# Side-chain substitutions in a minibinder against a Nocardia beta-sandwich protein

The binder covers a surface of beta strands and adjoining loops on an LtfC/p132/Gp6 beta-sandwich domain-containing protein from Nocardia. This surface includes the target's N-terminal segment, an exposed strand edge and several aromatic side chains. The 72-residue binder has two helices and three strands.

Target sequence: MTTPLGWEPSRRPLVLSVGANFTHSIKSATSAFPAGISAWIEIRDSTSTTVLDTWNATNISTTSVDWIVAAAAAAAIPTGARYRLYVTIPTSPATTFEWFYGQVVRKQ

Starting binder sequence: SKEVQEAAKKLIEEARKEGVYTEADFDDITVVPWPGGIALLGIKGPNVIIAPPQKNPTKEEIKKAIKEIKKN

In silico complex, binder last:
Amino acid sequence: MTTPLGWEPSRRPLVLSVGANFTHSIKSATSAFPAGISAWIEIRDSTSTTVLDTWNATNISTTSVDWIVAAAAAAAIPTGARYRLYVTIPTSPATTFEWFYGQVVRKQ
Amino acid sequence: SKEVQEAAKKLIEEARKEGVYTEADFDDITVVPWPGGIALLGIKGPNVIIAPPQKNPTKEEIKKAIKEIKKN
Repeated sequence: MTTPLGWEPSRRPLVLSVGANFTHSIKSATSAFPAGISAWIEIRDSTSTTVLDTWNATNISTTSVDWIVAAAAAAAIPTGARYRLYVTIPTSPATTFEWFYGQVVRKQ
Repeated sequence: SKEVQEAAKKLIEEARKEGVYTEADFDDITVVPWPGGIALLGIKGPNVIIAPPQKNPTKEEIKKAIKEIKKN
């Protein structure tokens, strides 16, 4: 058995609802997020080879990283799409991690 | 690393068994990378709350982080 190098991102579904915005928030429990934190979601095709859309966090405050993605943009995502969620921590140099990845699932 | 990630997940499971948190508190608690360590994420429906990062989590640090997330 070979121990893998690096970090393994957490596999979770990204859930869309028919006719709704995609909304999501990551909040800090006690301390402010470092100034300059950024986060985005890549929506990719079913083979994860083509980026179909990129959803940057729509609001970043000292305690919250938020997405509010237009219902039309969420509706345009095809069946079988996948996603990856990235966070950049503003170290010197900046460090980018993939926190989550998985399938986009549509609930009706 | 993978080893630190798995050690933290095991300590989270131990905290659940000891009653530090229940399914009423969170749907899940997961671990994400942070420069120099890890951070815990508590997930309850649409709410995702991150605890302060930890370099090398101990049982006590994991319990503390869970309690901090519970307060929010």

All structures and changes in binding described here come from computation, not experiment. Each candidate is made from and compared with the current lead, initially the starting binder.

## 1. L41F and I49E

Modelling L41F with I49E suggests poorer binding to the target. In the lead, binder Leu41 in strand 2 rests on target Phe100, and binder Ile49 in strand 3 rests on target Ala29. The candidate has no reliable pose, so its contacts are unknown. Either a bulkier ring or a new charge at a nonpolar contact could be responsible. Neither substitution is kept.

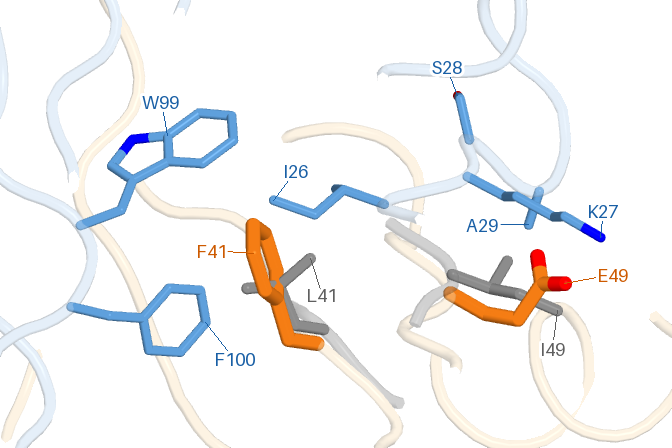
L41F and I49E near target Lys27, Ala29, Trp99 and Phe100, with old side chains in gray, new ones in orange and target residues in blue. Dashes in these pictures mark polar contacts in a single prediction; only those that persist from model to model count as bonds in the text.

## 2. Q5L and V31L

With Q5L and V31L, predicted binding is roughly preserved. Binder Gln5, in helix 1, lies against target Trp7 and hydrogen-bonds to the backbone of target Glu8; leucine retains only the packing. In binder strand 1, Val31 has no steady contact, while Leu31 grazes target Trp7.

Elsewhere, binder Lys2 loses its salt bridge to target Glu8 and binder Glu3 leaves target Thr3, but binder Thr30 gains a hydrogen bond to target Ser10. Gains and losses may offset each other. The lead is unchanged.

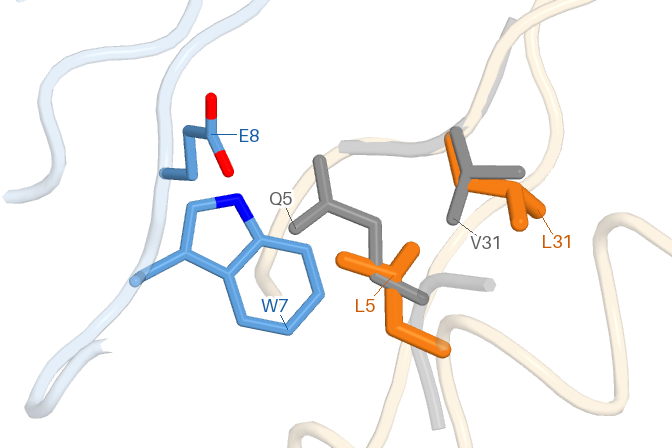
Q5L and V31L beside target Trp7 and Glu8.

## 3. Q5Y and I49T

Against the current lead, Q5Y with I49T confers diminished predicted binding. Binder Tyr5 still meets target Trp7 but lacks the hydrogen bond to the Glu8 backbone. Binder Thr49 still meets target Ala29, though with less nonpolar surface, and binder Glu3 loses contact with target Thr3. Either substitution could account for the decline, and both are dropped.

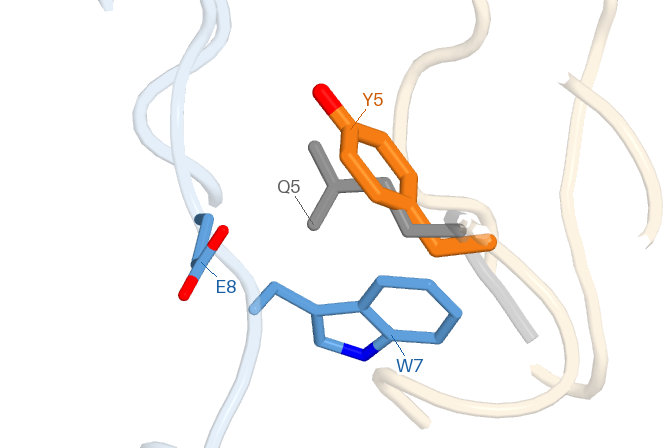
Q5Y beside target Trp7 and Glu8.

## 4. S1H, P33Y and I50Y

Following S1H, P33Y and I50Y, the complex is predicted to be less stable. Binder Ser1, at the N terminus, only brushes target Gly6 and Trp7. Binder Pro33, in strand 1, sits among target Trp7, Phe97 and Trp99, and its backbone hydrogen-bonds to Trp99. Binder Ile50, in strand 3, forms backbone hydrogen bonds with target Lys27 and Ala29 while packing against target Ser28, Phe33 and Trp99.

No dependable pose emerges. Tyrosine may crowd either enclosed site, but the effects cannot be separated, and the lead stands.

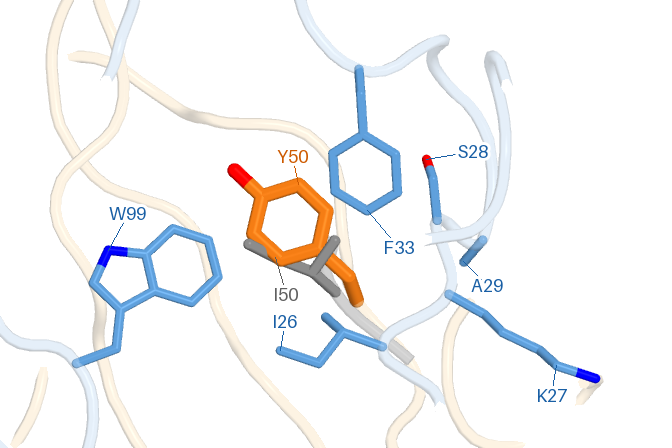
I50Y with target Lys27, Ser28, Ala29, Phe33 and Trp99.

## 5. W34Y and I49T

Relative to the current lead, the W34Y/I49T variant's predicted hold on the target is looser. Binder Trp34, in strand 1, spans target Pro34, Ile89 and Trp99, whereas the smaller tyrosine ring no longer reaches Pro34. Binder Thr49 stays on target Ala29. Binder Asn72 loses its hydrogen bond to that residue's backbone, and binder Thr30 gains contact with target Ser10.

Reduced aromatic coverage is a plausible cause, although I49T also appears in the weaker-ranked candidate 3. The pair is set aside.

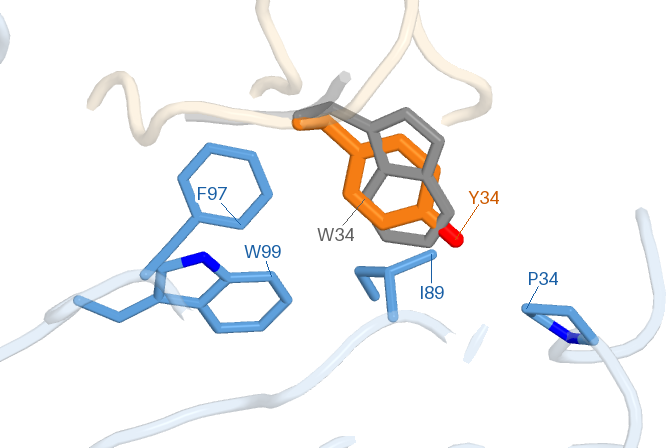
W34Y with target Pro34, Ile89, Phe97 and Trp99.

## 6. E3V and I43V

E3V with I43V likely leaves complex formation about unaffected. In binder helix 1, Val3 gives up the contact that glutamate makes with target Thr3. In binder strand 2, Val43 still lies against target Arg12 despite being a carbon smaller than isoleucine. Neither the Thr3 contact nor the extra carbon appears essential. The lead is retained.

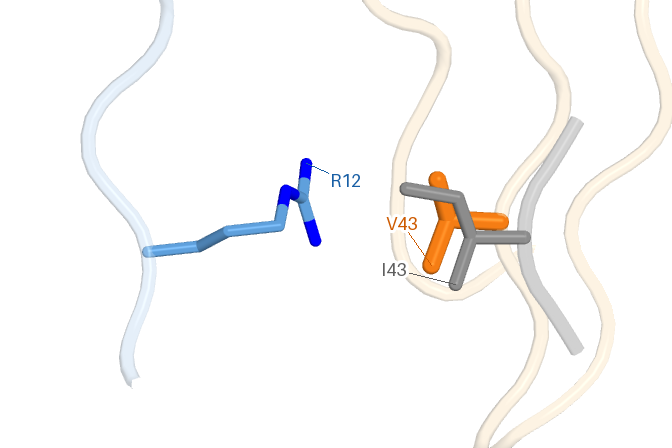
I43V beside target Arg12.

## 7. P33D

Modelling P33D suggests poorer binding to the target. The candidate cannot be placed with confidence. Proline offers a compact nonpolar ring to target Trp7, Phe97 and Trp99 and restrains the binder backbone. Aspartate does neither, and burying its charge among aromatic rings would probably be costly. Binder Pro33 stays.

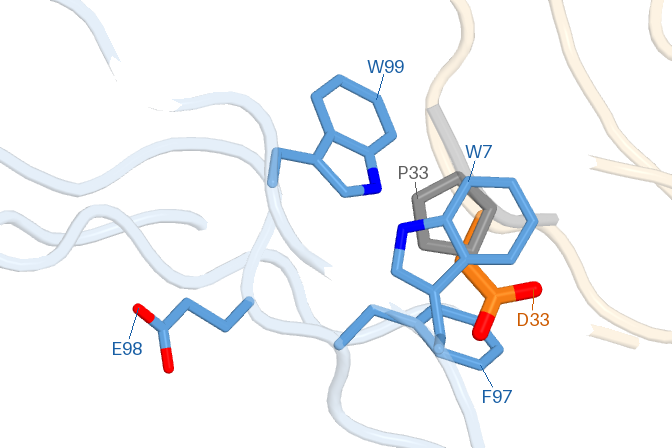
P33D with target Trp7, Phe97, Glu98 and Trp99.

## 8. V4I and I38H

With V4I and I38H, predicted binding is enhanced. In binder helix 1, Val4 has no steady target contact, but the longer Ile4 reaches target Trp7. In binder strand 2, His38 replaces isoleucine with a flat ring against the same tryptophan. Binder Glu3 loses its contact with target Thr3.

Closer enclosure of target Trp7 may explain the gain, though neither substitution can be credited alone. Both enter the new lead.

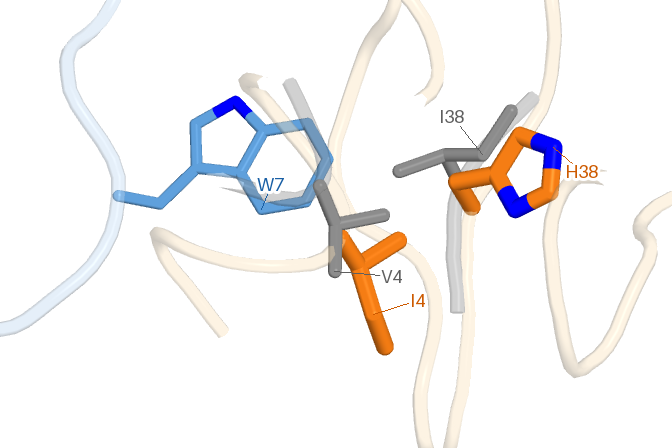
V4I and I38H around target Trp7.

## 9. Q5L

Judged against the current lead, Q5L confers diminished predicted binding. Binder Gln5 now packs against target Trp7 and Glu8 and hydrogen-bonds to the Glu8 backbone, whereas leucine merely skims Glu8. The backbone hydrogen bond between binder Lys2 and target Gly6 also disappears, while a new one joins binder Pro46 to target Ser25.

Glutamine's amide may help position the target's N-terminal segment. The neutral result for candidate 2, which includes V31L and lacks V4I and I38H, suggests that the cost depends on context. Gln5 is kept.

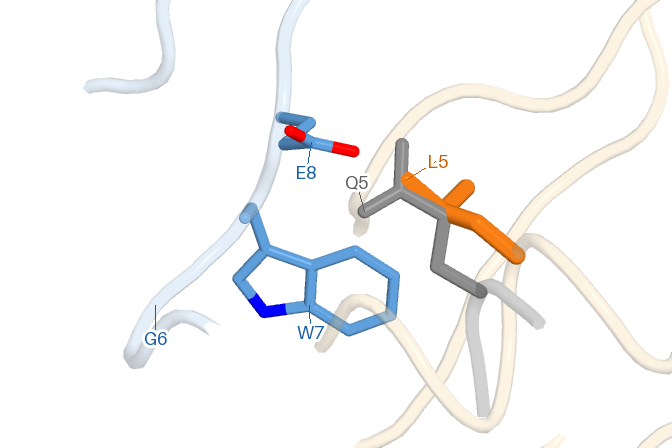
Q5L with target Gly6, Trp7 and Glu8.

## 10. Q5A

Following Q5A, the modelled complex is less stable. Binder Ala5 touches target Trp7 but loses both the packing and the hydrogen bond with Glu8. Binder Lys2 again loses its backbone bond to target Gly6. Since small and large replacements alike forfeit the Glu8 bond, the amide probably matters more than size. The lead is unchanged.

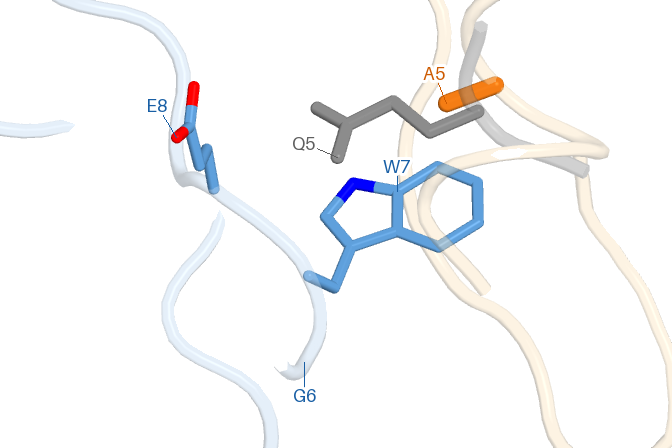
Q5A with target Gly6, Trp7 and Glu8.

## 11. P33I

Compared with the current lead, the P33I variant's predicted hold is much looser. No reliable pose replaces the fit of binder Pro33 among target Trp7, Phe97 and Trp99. Isoleucine is nonpolar, so charge cannot be the whole explanation for P33D. The site appears to need proline's shape or backbone restraint, and the substitution is discarded.

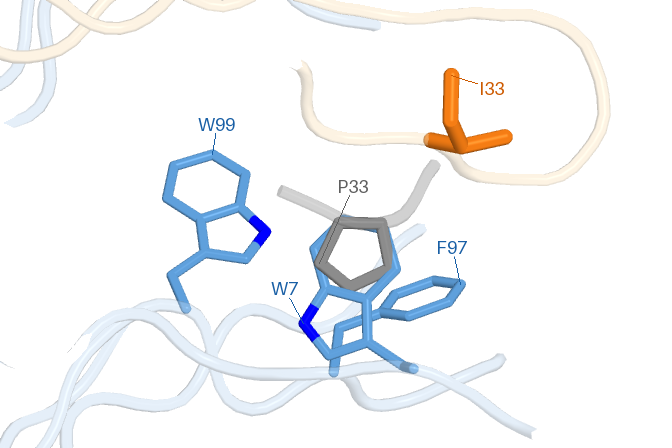
P33I with target Trp7, Phe97 and Trp99.

## 12. V31Q and W34L

V31Q with W34L likely disfavors complex formation strongly. In this lead, binder Val31 contacts target Trp7, and binder Trp34 covers target Pro34, Ile89 and Trp99. The candidate's placement is uncertain. Glutamine brings a polar group to a nonpolar contact and leucine removes a broad ring, so either could contribute. Neither is carried forward.

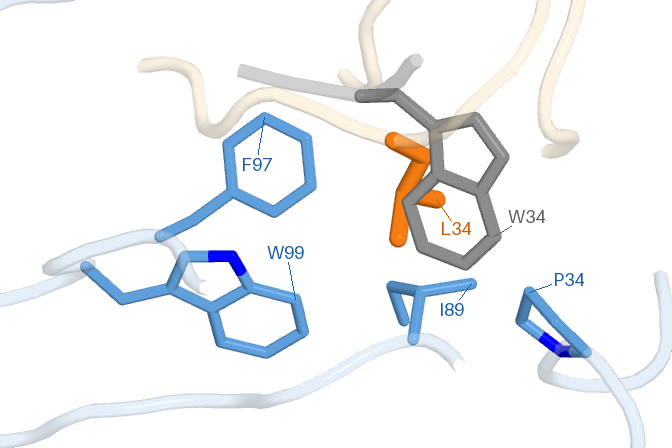
W34L with target Pro34, Ile89, Phe97 and Trp99.

## 13. V32I and P33V

Modelling V32I with P33V suggests far poorer binding. Binder Val32 and Pro33, neighbors in strand 1, both lie against target Trp99 in the lead, and the variant has no trustworthy pose. Even a nonpolar residue close to proline's size does not sustain the modelled complex here. This fits the other Pro33 replacements, although V32I may contribute. The lead stands.

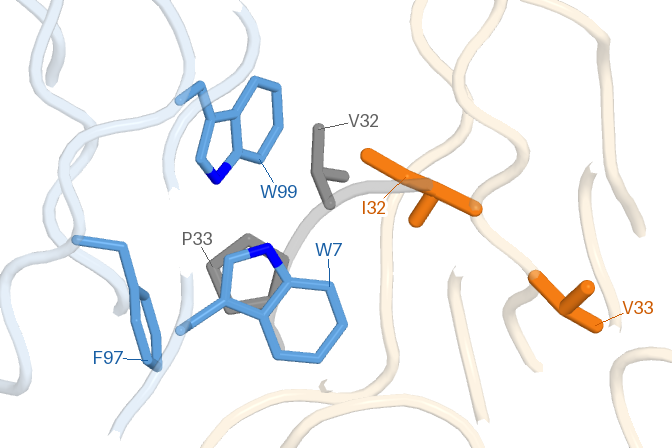
V32I and P33V, laid onto the earlier design's pose, with target Trp7, Phe97 and Trp99.

## 14. I4F

With I4F, predicted binding is diminished. Binder Ile4 packs against target Trp7, but phenylalanine makes no steady target contact. Its rigid ring may be unable to reach the tryptophan at a suitable angle from helix 1, so added bulk brings no added packing. Ile4 remains.

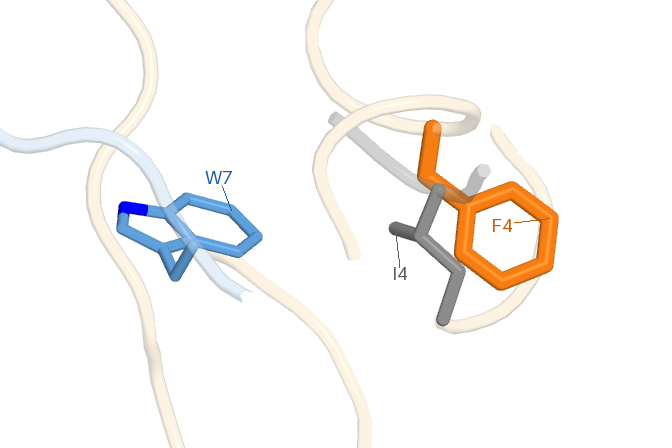
I4F beside target Trp7.

## 15. S1F, V31N and I49Y

Against the current lead, S1F, V31N and I49Y together confer greatly diminished predicted binding. In the lead, binder Ser1 grazes target Gly6 and Trp7, binder Val31 meets target Trp7, and binder Ile49 meets target Lys27 and Ala29. The candidate yields no dependable pose. A polar residue at position 31 recalls candidate 12, but either new aromatic ring could also interfere. All three are dropped.

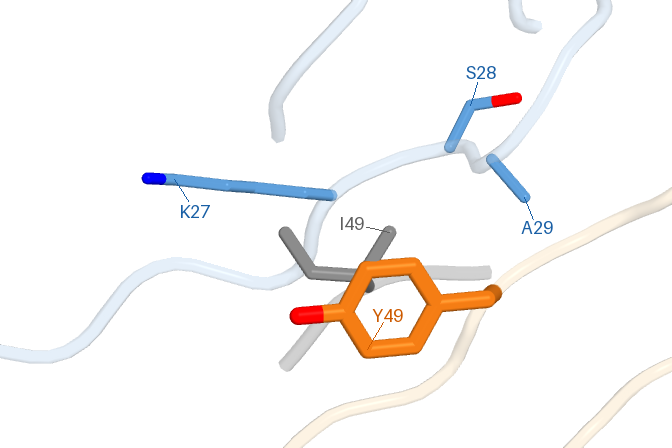
I49Y with target Lys27, Ser28 and Ala29.

## 16. I50M

Following I50M, the complex is predicted to be more stable. Binder Met50 preserves the backbone hydrogen bonds with target Lys27 and Ala29 and the packing against target Ser28 and Phe33, but loses contact with target Trp99. These contacts do not explain the gain, though a flexible, unbranched chain may fit more easily beside the paired strands. I50M joins the lead.

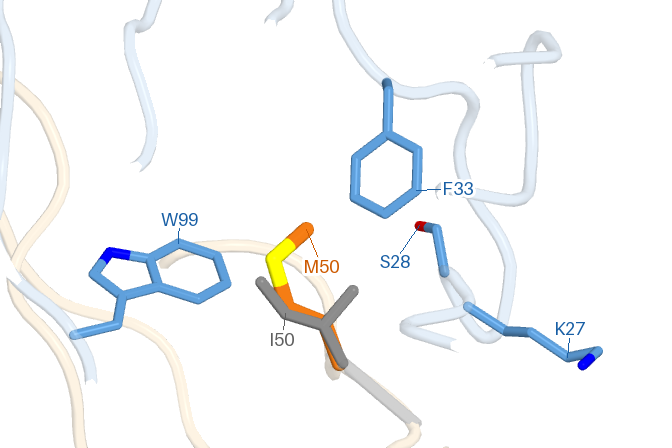
I50M with target Lys27, Ser28, Phe33 and Trp99.

## 17. K2R, G37M and I62V

Relative to the current lead, the K2R/G37M/I62V variant's predicted hold is firmer. In helix 1, binder Lys2 packs against target Thr3 and Pro4. Arginine keeps these contacts and extends to target Gly6 and Glu8, hydrogen-bonding to the Gly6 backbone and forming a salt bridge with Glu8.

In binder strand 2, Met37 loses glycine's faint contact with target Trp7, and position 62 in helix 2 has no steady target contact before or after. Binder Trp34 gains contact with target Phe33. Arginine's broad, charged head group offers the most direct explanation, but its effect is not isolated. All three substitutions enter the lead.

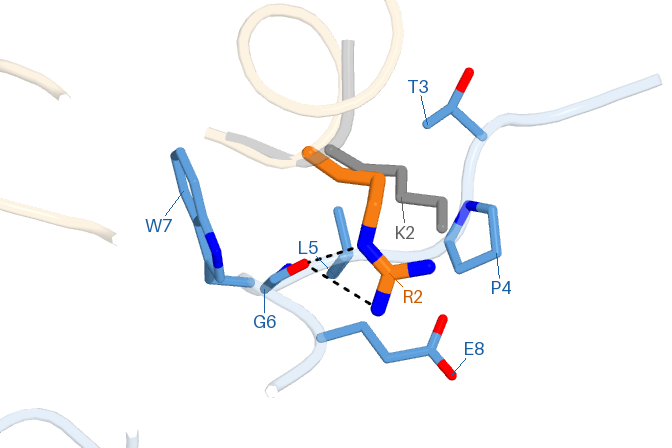
K2R with target Thr3, Pro4, Gly6, Trp7 and Glu8.

## 18. P35G

P35G likely disfavors complex formation. Binder Pro35, in the loop after strand 1, packs against target Ile89, Thr91 and Phe97. Glycine only brushes these residues and target Thr95. A new contact between binder Trp34 and target Ile37 apparently does not compensate for the lost ring and the more flexible loop. Pro35 is retained.

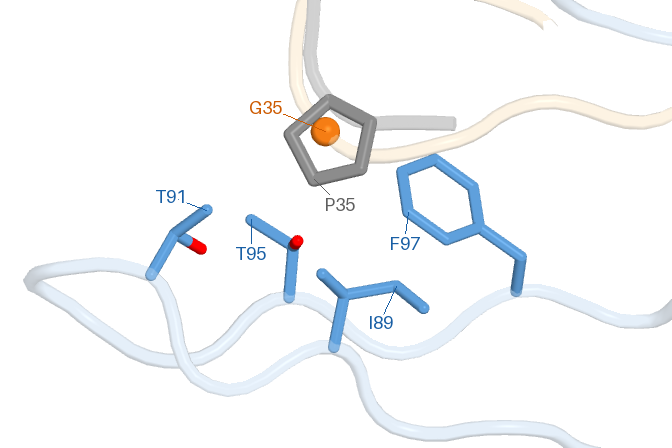
P35G with target Ile89, Thr91, Thr95 and Phe97.

## Final design and interface preferences

The best design overall is candidate 17, carrying K2R, V4I, G37M, I38H, I50M and I62V. Its predicted binding is far better than that of the starting binder, and its interface is modelled with confidence.

Final binder sequence: SREIQEAAKKLIEEARKEGVYTEADFDDITVVPWPGMHALLGIKGPNVIMAPPQKNPTKEEVKKAIKEIKKN

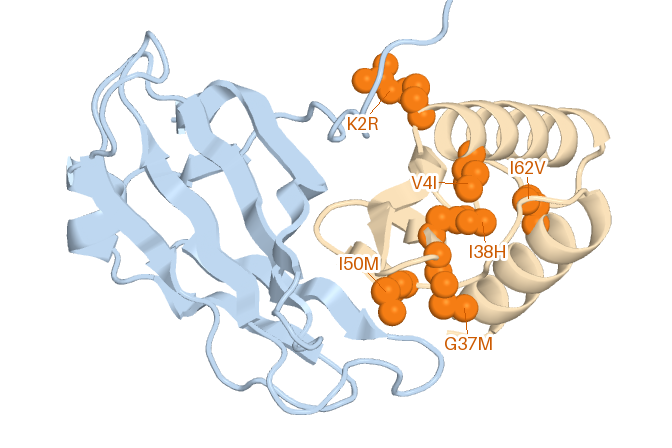
The final complex, with the target in pale blue, the binder in pale orange and side chains that differ from the start as orange spheres.

The predictions favor close-fitting rings against the target's nonpolar surface. Binder Pro33 fits among target Trp7, Phe97 and Trp99, binder Trp34 spans target Phe33, Pro34, Ile89 and Trp99, and binder Pro35 covers target Ile89, Thr91 and Phe97. Binder Val31 and His38 flank target Trp7. Isoleucine is preferred to phenylalanine at binder position 4, although its Trp7 contact is not steady in the final model.

Along the target's N-terminal segment, the models favor long polar side chains, with binder Arg2 and Gln5 bonding to the target backbone and Arg2 pairing with target Glu8. Binder Asp28 forms a salt bridge with target Arg12, though it is never varied. At the strand edge, binder Val48 and Met50 pair with the backbone of target Lys27 and Ala29, and methionine is preferred to isoleucine at position 50.

The predictions argue most clearly against replacing binder Pro33, and also against glycine at position 35 or losing the amide at position 5. On weaker evidence from combined substitutions, they disfavor shrinking Trp34, making position 31 polar, or replacing Ile49 with a charged, polar or aromatic side chain.